# Mutational analysis of a minibinder against ribosomal RNA large subunit methyltransferase H

The starting design is a helical minibinder of 92 residues that lies against its target, ribosomal RNA large subunit methyltransferase H, mainly through its fourth helix.

Target sequence: MRSVRIGIGGLPMKNMLFKLIVVGRVKDVHYQAKINEFIQRLNAFGKIEIQELRDDTVEKESAAILKALENERGWVVILDERGENITSVELANKFSSCDRKIVLVIGGAFGFTDEVRKRADYLLALSKFTVTHEMARLLLAEQLYRACTIIAGKKYHH

Starting binder sequence: SELFEELFELFDRLMELFEKRNEPDFDEEEALEAAERYYELFQEYIRERGLDSDPEVQEYAEEFKQAMEEGDYDSLMIVLILMFAEVQENEQ

Folding the sequences together gives this model.
Amino acid sequence: MRSVRIGIGGLPMKNMLFKLIVVGRVKDVHYQAKINEFIQRLNAFGKIEIQELRDDTVEKESAAILKALENERGWVVILDERGENITSVELANKFSSCDRKIVLVIGGAFGFTDEVRKRADYLLALSKFTVTHEMARLLLAEQLYRACTIIAGKKYHH
Amino acid sequence: SELFEELFELFDRLMELFEKRNEPDFDEEEALEAAERYYELFQEYIRERGLDSDPEVQEYAEEFKQAMEEGDYDSLMIVLILMFAEVQENEQ
């Protein structure tokens, strides 16, 4: 279903616009299946676009990320273990306050350069524990879904 | 809390074990014992925190139990990650 979801009381839901810029592929079919499940659930809240960049050296991956971001005018959130670890409620609040497309970036297995970090409007850490690339992709998909359900729930209950 | 510390220790150990799930020296017996203990402690944790009625949390618990019963370590590892992310969020 591609229609805007109508909340309690007939008010339209915010139509969230997400773009994921990711480096490399998710090879494990079980990770991919669960990620797809969350991505599919996100369609109830808006649109999600995924741009997959080729894995390579850290320098080439970072250059590709910066090129992909060159003309993006949305709010750029870059996933970084040194970023801020926040709750799902706090993330939902940030998304709810954003009136632009939300662009989320996941670097490759060996991270990215400081130039990529400097491009970020916000640096987000998905967890306090060390994660692999596939874990990061999974956790991001789940956290986007969770944030959207929280936003929807706030409109229904307040 | 003491319960969170036990869950964290089990999470770390289970991730180590599951990383080797396709290797000849995979200790399946230890992995299943740790997973069962983790499940028991997770159920206690969510009860203490009032999370046991949350549909998302119950979905993870059910998926974990099913994967344990089936010996599906790939699925078990994925759900373990989702369950621990929930635990960590509620410790803030």

Along helix 4, the binder's Met77, Ile78, Ile81 and Leu82 cover a largely hydrophobic target surface that includes Tyr31, Phe38, Met135, Leu138 and Leu139. The end of this helix reaches the target's Thr87 and Ser88 and the loop carrying Lys128 and Phe129. From helix 3, the binder's Tyr60 hydrogen-bonds to target Glu142, while Glu59 and Glu63 form salt bridges with target Arg41 and Lys34, respectively.

All structures and outcomes described here are computed predictions, untested by experiment. Each mutant is made from, and compared with, the best design so far, called the incumbent.

## 1. Isoleucine 81 to valine

The binder's Ile81 rests against target Tyr31, Met135 and Leu139. Valine here likely gives a poorer binder than the incumbent, so the starting design stays.

Val81 touches target Met135, Leu138 and Leu139, but both it and the binder's Met77 lose contact with target Tyr31. Reduced coverage of that aromatic ring may account for the decline.

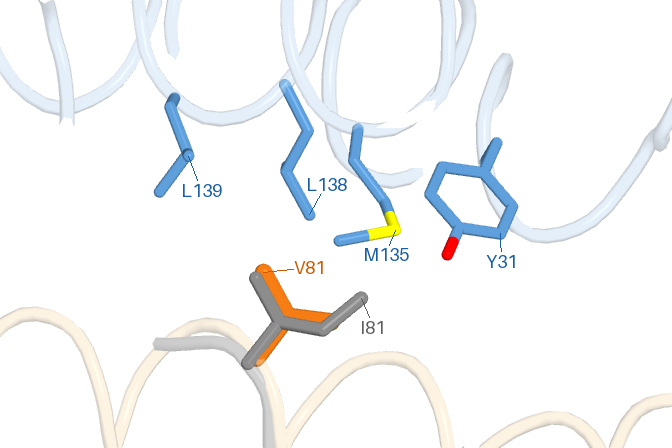
Isoleucine 81 to valine, with the old side chain in gray, the new one in orange, and target Tyr31, Met135, Leu138 and Leu139 in blue. Dashes in these pictures mark polar contacts in a single prediction; the description keeps to bonds found in a majority of the models.

## 2. Arginine 21 to histidine and methionine 77 to phenylalanine

Arg21, in a binder loop, forms a salt bridge with target Asp28, and Met77 in helix 4 contacts target Tyr31. Bearing both substitutions, the binder is predicted to bind with about the same strength, and the incumbent is retained.

His21 has no stable partner, while Phe77 keeps the contact with target Tyr31. The salt bridge may contribute little, although the two mutations could also offset each other.

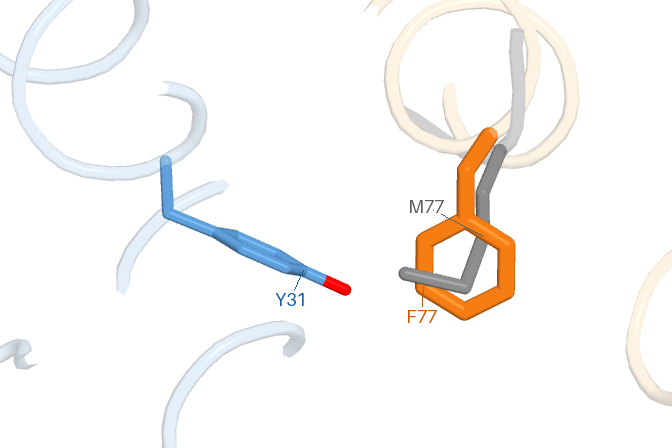
Methionine 77 to phenylalanine, beside target Tyr31.

## 3. Isoleucine 78 to valine and glutamine 88 to glutamate

The binder's Ile78 sits among target His30, Tyr31 and Lys34. Farther along helix 4, Gln88 lies against target Lys128 and Phe129 and hydrogen-bonds to the Lys128 backbone. When both mutations are made, predicted binding goes down sharply, and neither is kept.

The mutant cannot be placed reliably on the target, so its contacts are unknown. Shortening a well-packed side chain at position 78 is a plausible cause, but this pair does not separate the two effects.

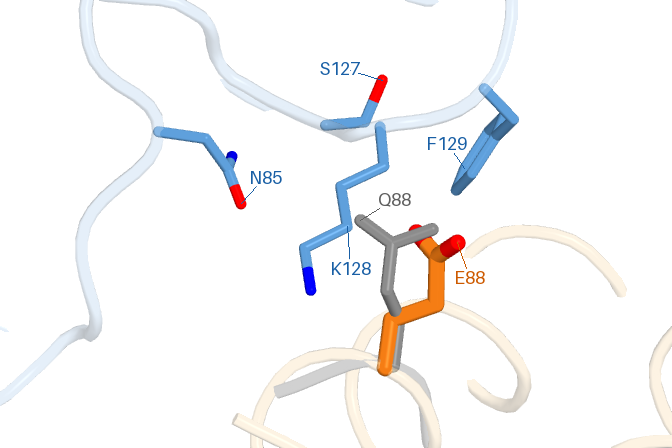
Glutamine 88 to glutamate, laid onto the earlier design's pose, with target Asn85, Ser127, Lys128 and Phe129.

## 4. Glutamate 56 to phenylalanine and glutamate 86 to tyrosine

Glu56 in binder helix 3 only grazes target Arg41, Tyr145 and Arg146, while Glu86 in helix 4 forms a salt bridge with that same Arg146. Computed affinity after the two mutations turns out higher, and this mutant becomes the incumbent.

Phe56 settles against target Tyr145 and Arg146, and Tyr86 also leans on Arg146. The binder's Glu59 gains a salt bridge with target Lys34, although its Met15, Met77 and Ile81 lose some packing. Aromatic rings suit the flat faces of tyrosine and arginine, which may outweigh the losses, but neither mutation can be credited alone.

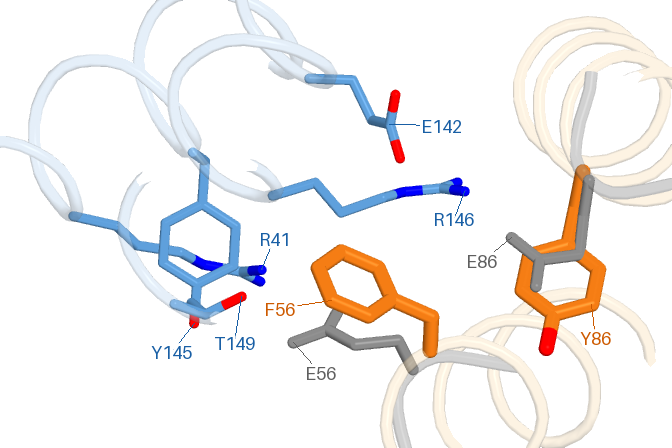
Glutamate 56 to phenylalanine and glutamate 86 to tyrosine, with target Arg41, Glu142, Tyr145, Arg146 and Thr149.

## 5. Glutamine 88 to histidine

The binder's Gln88 contacts target Lys128 and Phe129, with a hydrogen bond to the Lys128 backbone. The prediction for histidine is that binding deteriorates, so glutamine stays.

His88 touches target Ser127, Lys128 and Phe129 but lacks the hydrogen bond. Its rigid ring probably cannot present a polar atom to the backbone as the longer, flexible glutamine does.

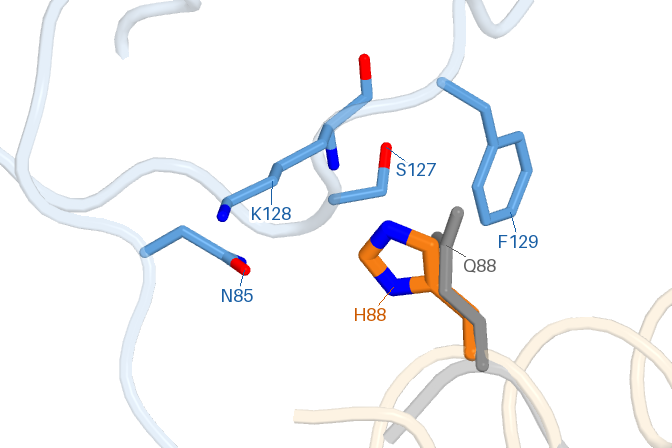
Glutamine 88 to histidine, with target Asn85, Ser127, Lys128 and Phe129.

## 6. Tyrosine 60 to glycine

Tyr60 extends from binder helix 3 to hydrogen-bond with target Glu142. Owing to the change to glycine, the modelled complex weakens greatly, and the mutant is dropped.

Gly60 makes no lasting contact. The binder's Ile78 also loses target His30, and its Leu82 loses target Lys34. Removing the side chain thus seems to disturb neighboring packing, and glycine may destabilize the helix as well.

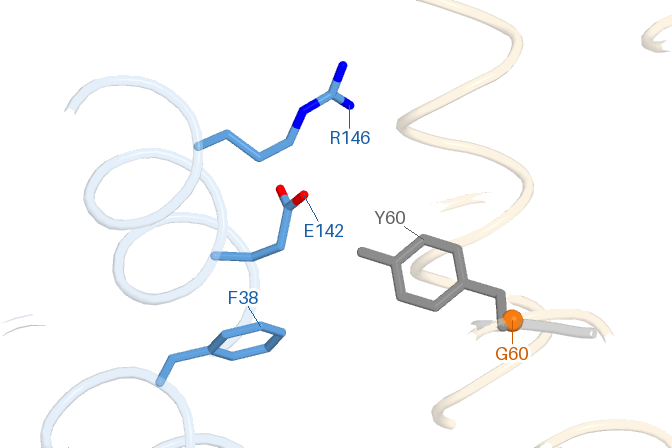
Tyrosine 60 to glycine, with target Phe38, Glu142 and Arg146.

## 7. Glutamate 59 to isoleucine and isoleucine 78 to alanine

The binder's Glu59 pairs with target Lys34 and Arg41, close to the like charge of target Glu37. Its Ile78 contacts target His30, Tyr31, Lys34 and Leu138. Together, the mutations likely give a far poorer binder than the incumbent, which remains in place.

No dependable binding arrangement emerges. The pair removes both a complementary charge and hydrophobic bulk, and either loss could contribute.

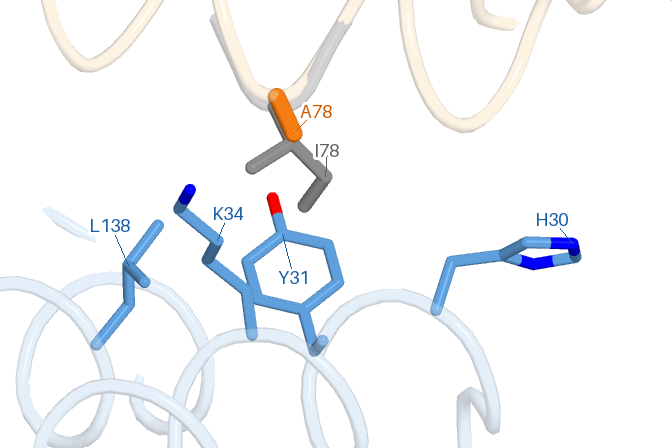
Isoleucine 78 to alanine, superposed on the earlier design's pose, with target His30, Tyr31, Lys34 and Leu138.

## 8. Isoleucine 81 to valine, alongside Phe56 and Tyr86

In the present incumbent, Ile81 touches target Tyr31 and Met135. Bearing valine here, the binder is expected to bind with essentially unchanged strength, and isoleucine is retained.

Val81 again gives up target Tyr31 and contacts Met135 and Leu138. This time the binder's Phe8, Met15 and Ala85 gain contacts with target Phe129, Met135 and Leu139, respectively. These may compensate, suggesting that the cost seen in mutant 1 depends on the surrounding sequence.

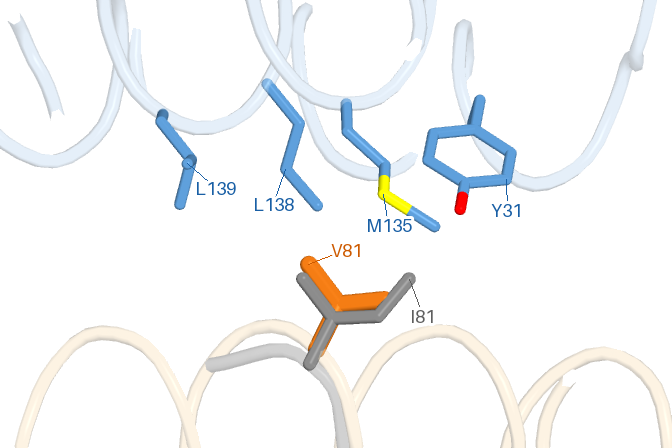
Isoleucine 81 to valine, with target Tyr31, Met135, Leu138 and Leu139.

## 9. Glutamate 89 to tryptophan

Near the end of binder helix 4, Glu89 touches target Thr87 and Ser88, hydrogen-bonds to that serine's side chain and backbone, and forms a salt bridge with target Arg146. When tryptophan replaces it, predicted binding stays about level, and the incumbent stands.

Trp89 spreads over target Ile86, Thr87, Ser88, Leu91, Leu126 and Gln143 and hydrogen-bonds to the Leu126 backbone. The broader packing apparently just repays the polar interactions surrendered.

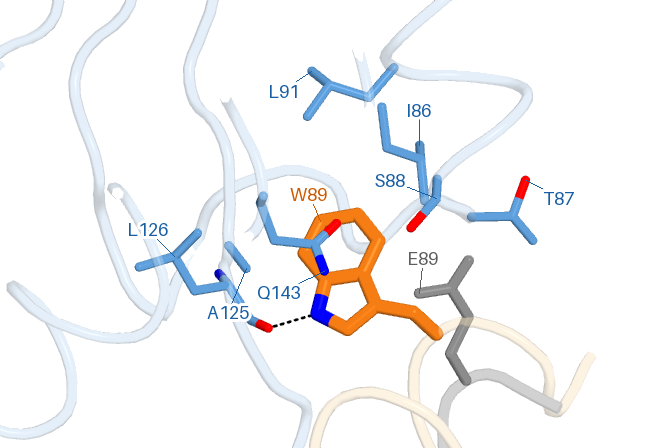
Glutamate 89 to tryptophan, with target Ile86, Thr87, Ser88, Leu91, Ala125, Leu126 and Gln143.

## 10. Leucine 82 to alanine

Leu82, midway along binder helix 4, nestles among target Lys34, Phe38, Leu138 and Glu142. Computed affinity after the mutation turns out much lower, so leucine is kept.

The prediction yields no trustworthy placement for this mutant. Alanine's methyl group probably leaves a gap at the center of the interface, where leucine spans two target helices.

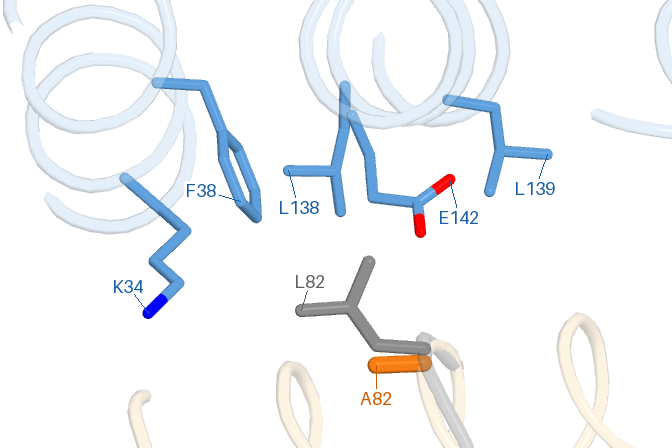
Leucine 82 to alanine, overlaid on the earlier design's pose, with target Lys34, Phe38, Leu138, Leu139 and Glu142.

## 11. Tyrosine 86 to leucine

The binder's Tyr86, introduced in mutant 4, lies against target Arg146. For leucine, the finding is that predicted binding improves, and the new incumbent carries Phe56 and Leu86.

Leu86 only brushes target Arg146. Elsewhere, the binder's Asp74 gains a hydrogen bond to target His30 and its Met77 regains target Tyr31, while its Gln88 loses packing against target Lys128. A smaller side chain that favors helices may let helix 4 seat better overall.

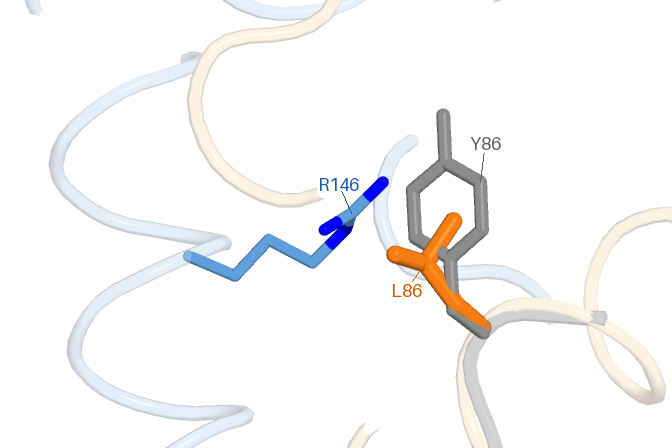
Tyrosine 86 to leucine, beside target Arg146.

## 12. Aspartate 54 to tryptophan

In the incumbent, the loop residue Asp54 forms a salt bridge with target Arg146. As a result of the change to tryptophan, the complex is predicted to weaken, and aspartate stays.

Trp54 contacts target Arg146 and Tyr156. That packing seems to be worth less than the charge pairing it replaces.

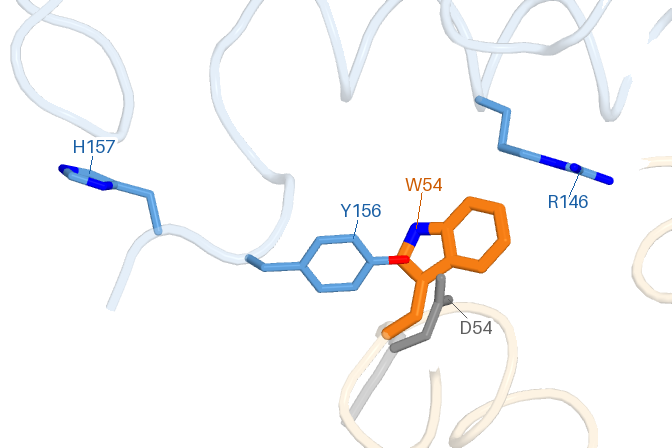
Aspartate 54 to tryptophan, with target Arg146, Tyr156 and His157.

## 13. Aspartate 74 to asparagine

Asp74, early in binder helix 4, touches and hydrogen-bonds to target His30. Asparagine here likely gives a better binder than the incumbent, and it is carried forward with Phe56 and Leu86.

Asn74 preserves both interactions. The binder's Tyr60 and Ile81 add contacts with target Phe38 and Leu139, respectively, while its Glu89 loses the salt bridge to target Arg146. Asp74 lies near target Asp28 in the starting design, so relief of charge repulsion is a possible explanation.

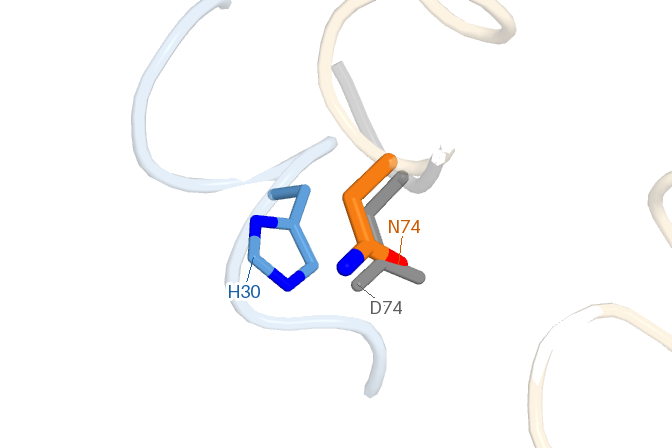
Aspartate 74 to asparagine, beside target His30.

## 14. Methionine 77 to glutamine and glutamine 88 to glutamate

The binder's Met77 rests on target Tyr31, and its Gln88 touches target Ser127 and Phe129 while hydrogen-bonding to the Lys128 backbone. With both substitutions, the binder is modelled to bind about as strongly as before, and neither is adopted.

Gln77 hydrogen-bonds to target Tyr31, and Glu88 to the backbone of target Lys128 and Phe129. Each position keeps its partners, which may explain the even result. It also points, indirectly, to valine 78 as the likelier liability in mutant 3.

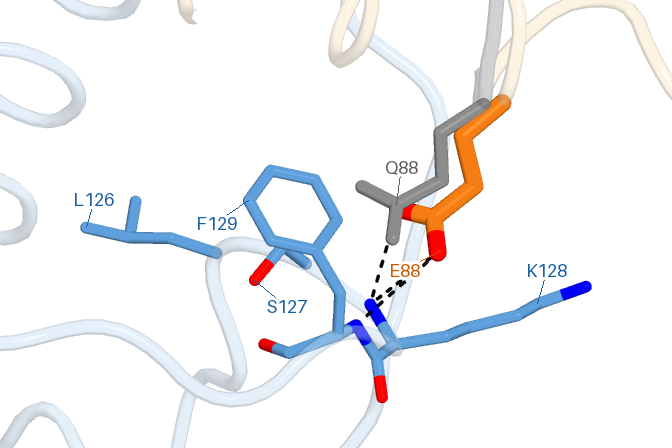
Glutamine 88 to glutamate, with target Leu126, Ser127, Lys128 and Phe129.

## 15. Leucine 86 to tryptophan

The binder's Leu86 makes only marginal contact with target Arg146. If it is changed to tryptophan, predicted binding falls steeply, so the incumbent is kept.

Trp86 presses against target Arg146, but the binder's Tyr60 loses target Phe38, and its Ile81 loses target Leu138 and Leu139. Together with mutant 11, this suggests that a bulky ring here gains local contact at the expense of central packing.

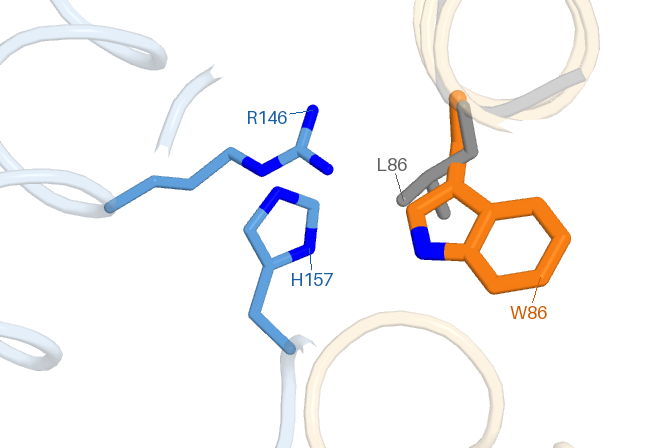
Leucine 86 to tryptophan, with target Arg146 and His157.

## 16. Isoleucine 78 to alanine

The binder's Ile78 fills the space between target His30, Tyr31, Lys34 and Leu138. Modelled affinity after this single mutation proves far lower, and isoleucine remains.

Ala78 reaches only target Tyr31, and the binder's Tyr60 loses its hold on target Phe38 and Glu142. This mutant isolates position 78, and an apparent need for isoleucine's bulk also fits mutants 3 and 7.

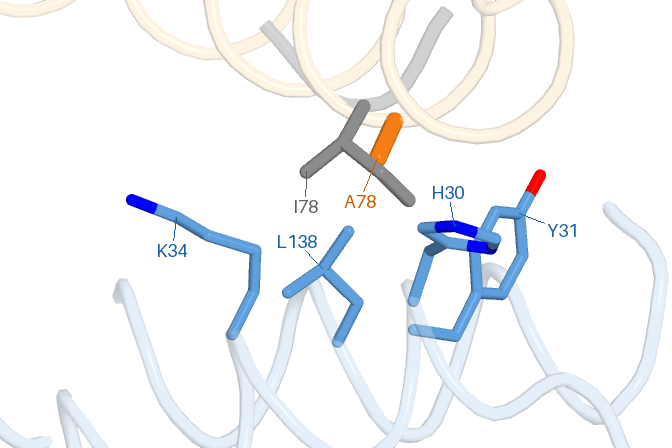
Isoleucine 78 to alanine, with target His30, Tyr31, Lys34 and Leu138.

## 17. Phenylalanine 84 to tyrosine and glutamine 88 to glutamate

The binder's Phe84 and Gln88 both contact target Phe129, and Gln88 also engages target Ser127 and the Lys128 backbone. The upshot for this pair is that predicted binding holds roughly steady, leaving the incumbent unchanged.

Tyr84 stays against target Phe129, and Glu88 again hydrogen-bonds to the backbone of target Lys128 and Phe129. Both replacements resemble the originals in shape, which probably preserves the fit to this loop.

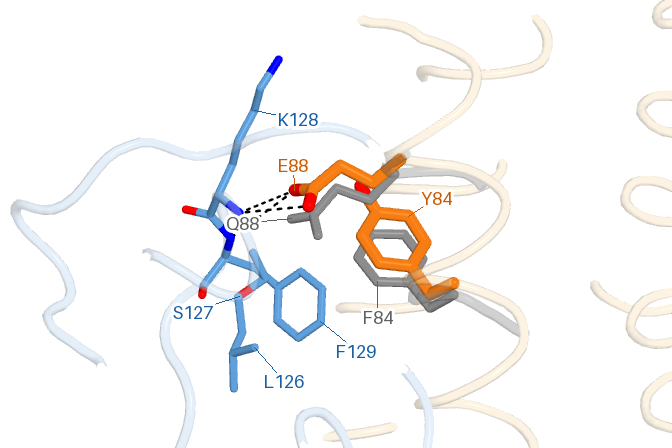
Phenylalanine 84 to tyrosine and glutamine 88 to glutamate, with target Leu126, Ser127, Lys128 and Phe129.

## The final design and what the target favors

The best design is mutant 13, which is predicted to bind far better than the starting design, with a confidently modelled interface. Its net mutations are glutamate 56 to phenylalanine, aspartate 74 to asparagine and glutamate 86 to leucine.

Final binder sequence: SELFEELFELFDRLMELFEKRNEPDFDEEEALEAAERYYELFQEYIRERGLDSDPFVQEYAEEFKQAMEEGDYNSLMIVLILMFALVQENEQ

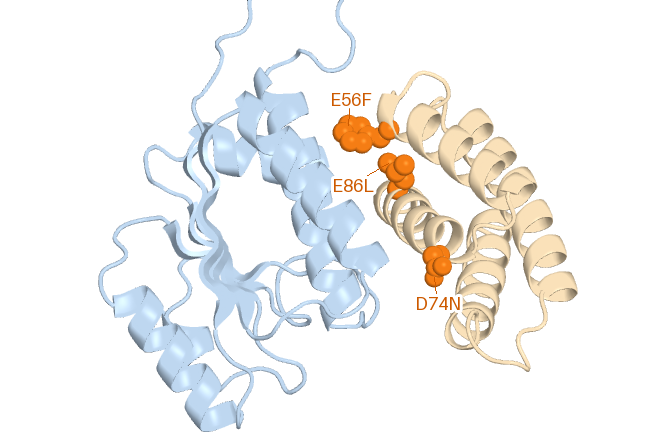
The whole final complex, with the target in pale blue, the binder in pale orange and the side chains that differ from the start as orange spheres.

The predictions favor an interface carried by the binder's Ile78, Leu82 and Tyr60. Positions 78 and 82 call for full-sized aliphatic side chains against the target surface around Tyr31, Lys34, Phe38 and Leu138. Position 60 suits an aromatic residue that can hydrogen-bond to target Glu142. Isoleucine is the safer choice at binder position 81, where valine at best breaks even.

Around this center, the favored binder has a neutral hydrogen-bonding residue at 74, an acidic one at 54 facing target Arg146, and leucine at 86. It also has phenylalanine at 56 against target Tyr145 and Arg146, although that contribution is never isolated. Binder position 88 appears to need a side chain that reaches the target's loop backbone, as glutamine and glutamate do. Positions 21, 77 and 84 accept the paired changes tried, and 89 accepts tryptophan, all without predicted gain.

The predictions argue against shrinking binder positions 60, 78 or 82, and against histidine at 88, tryptophan at 54 and large aromatic rings at 86. Extra contact at the edge of this interface is not expected to help when it costs packing at the center.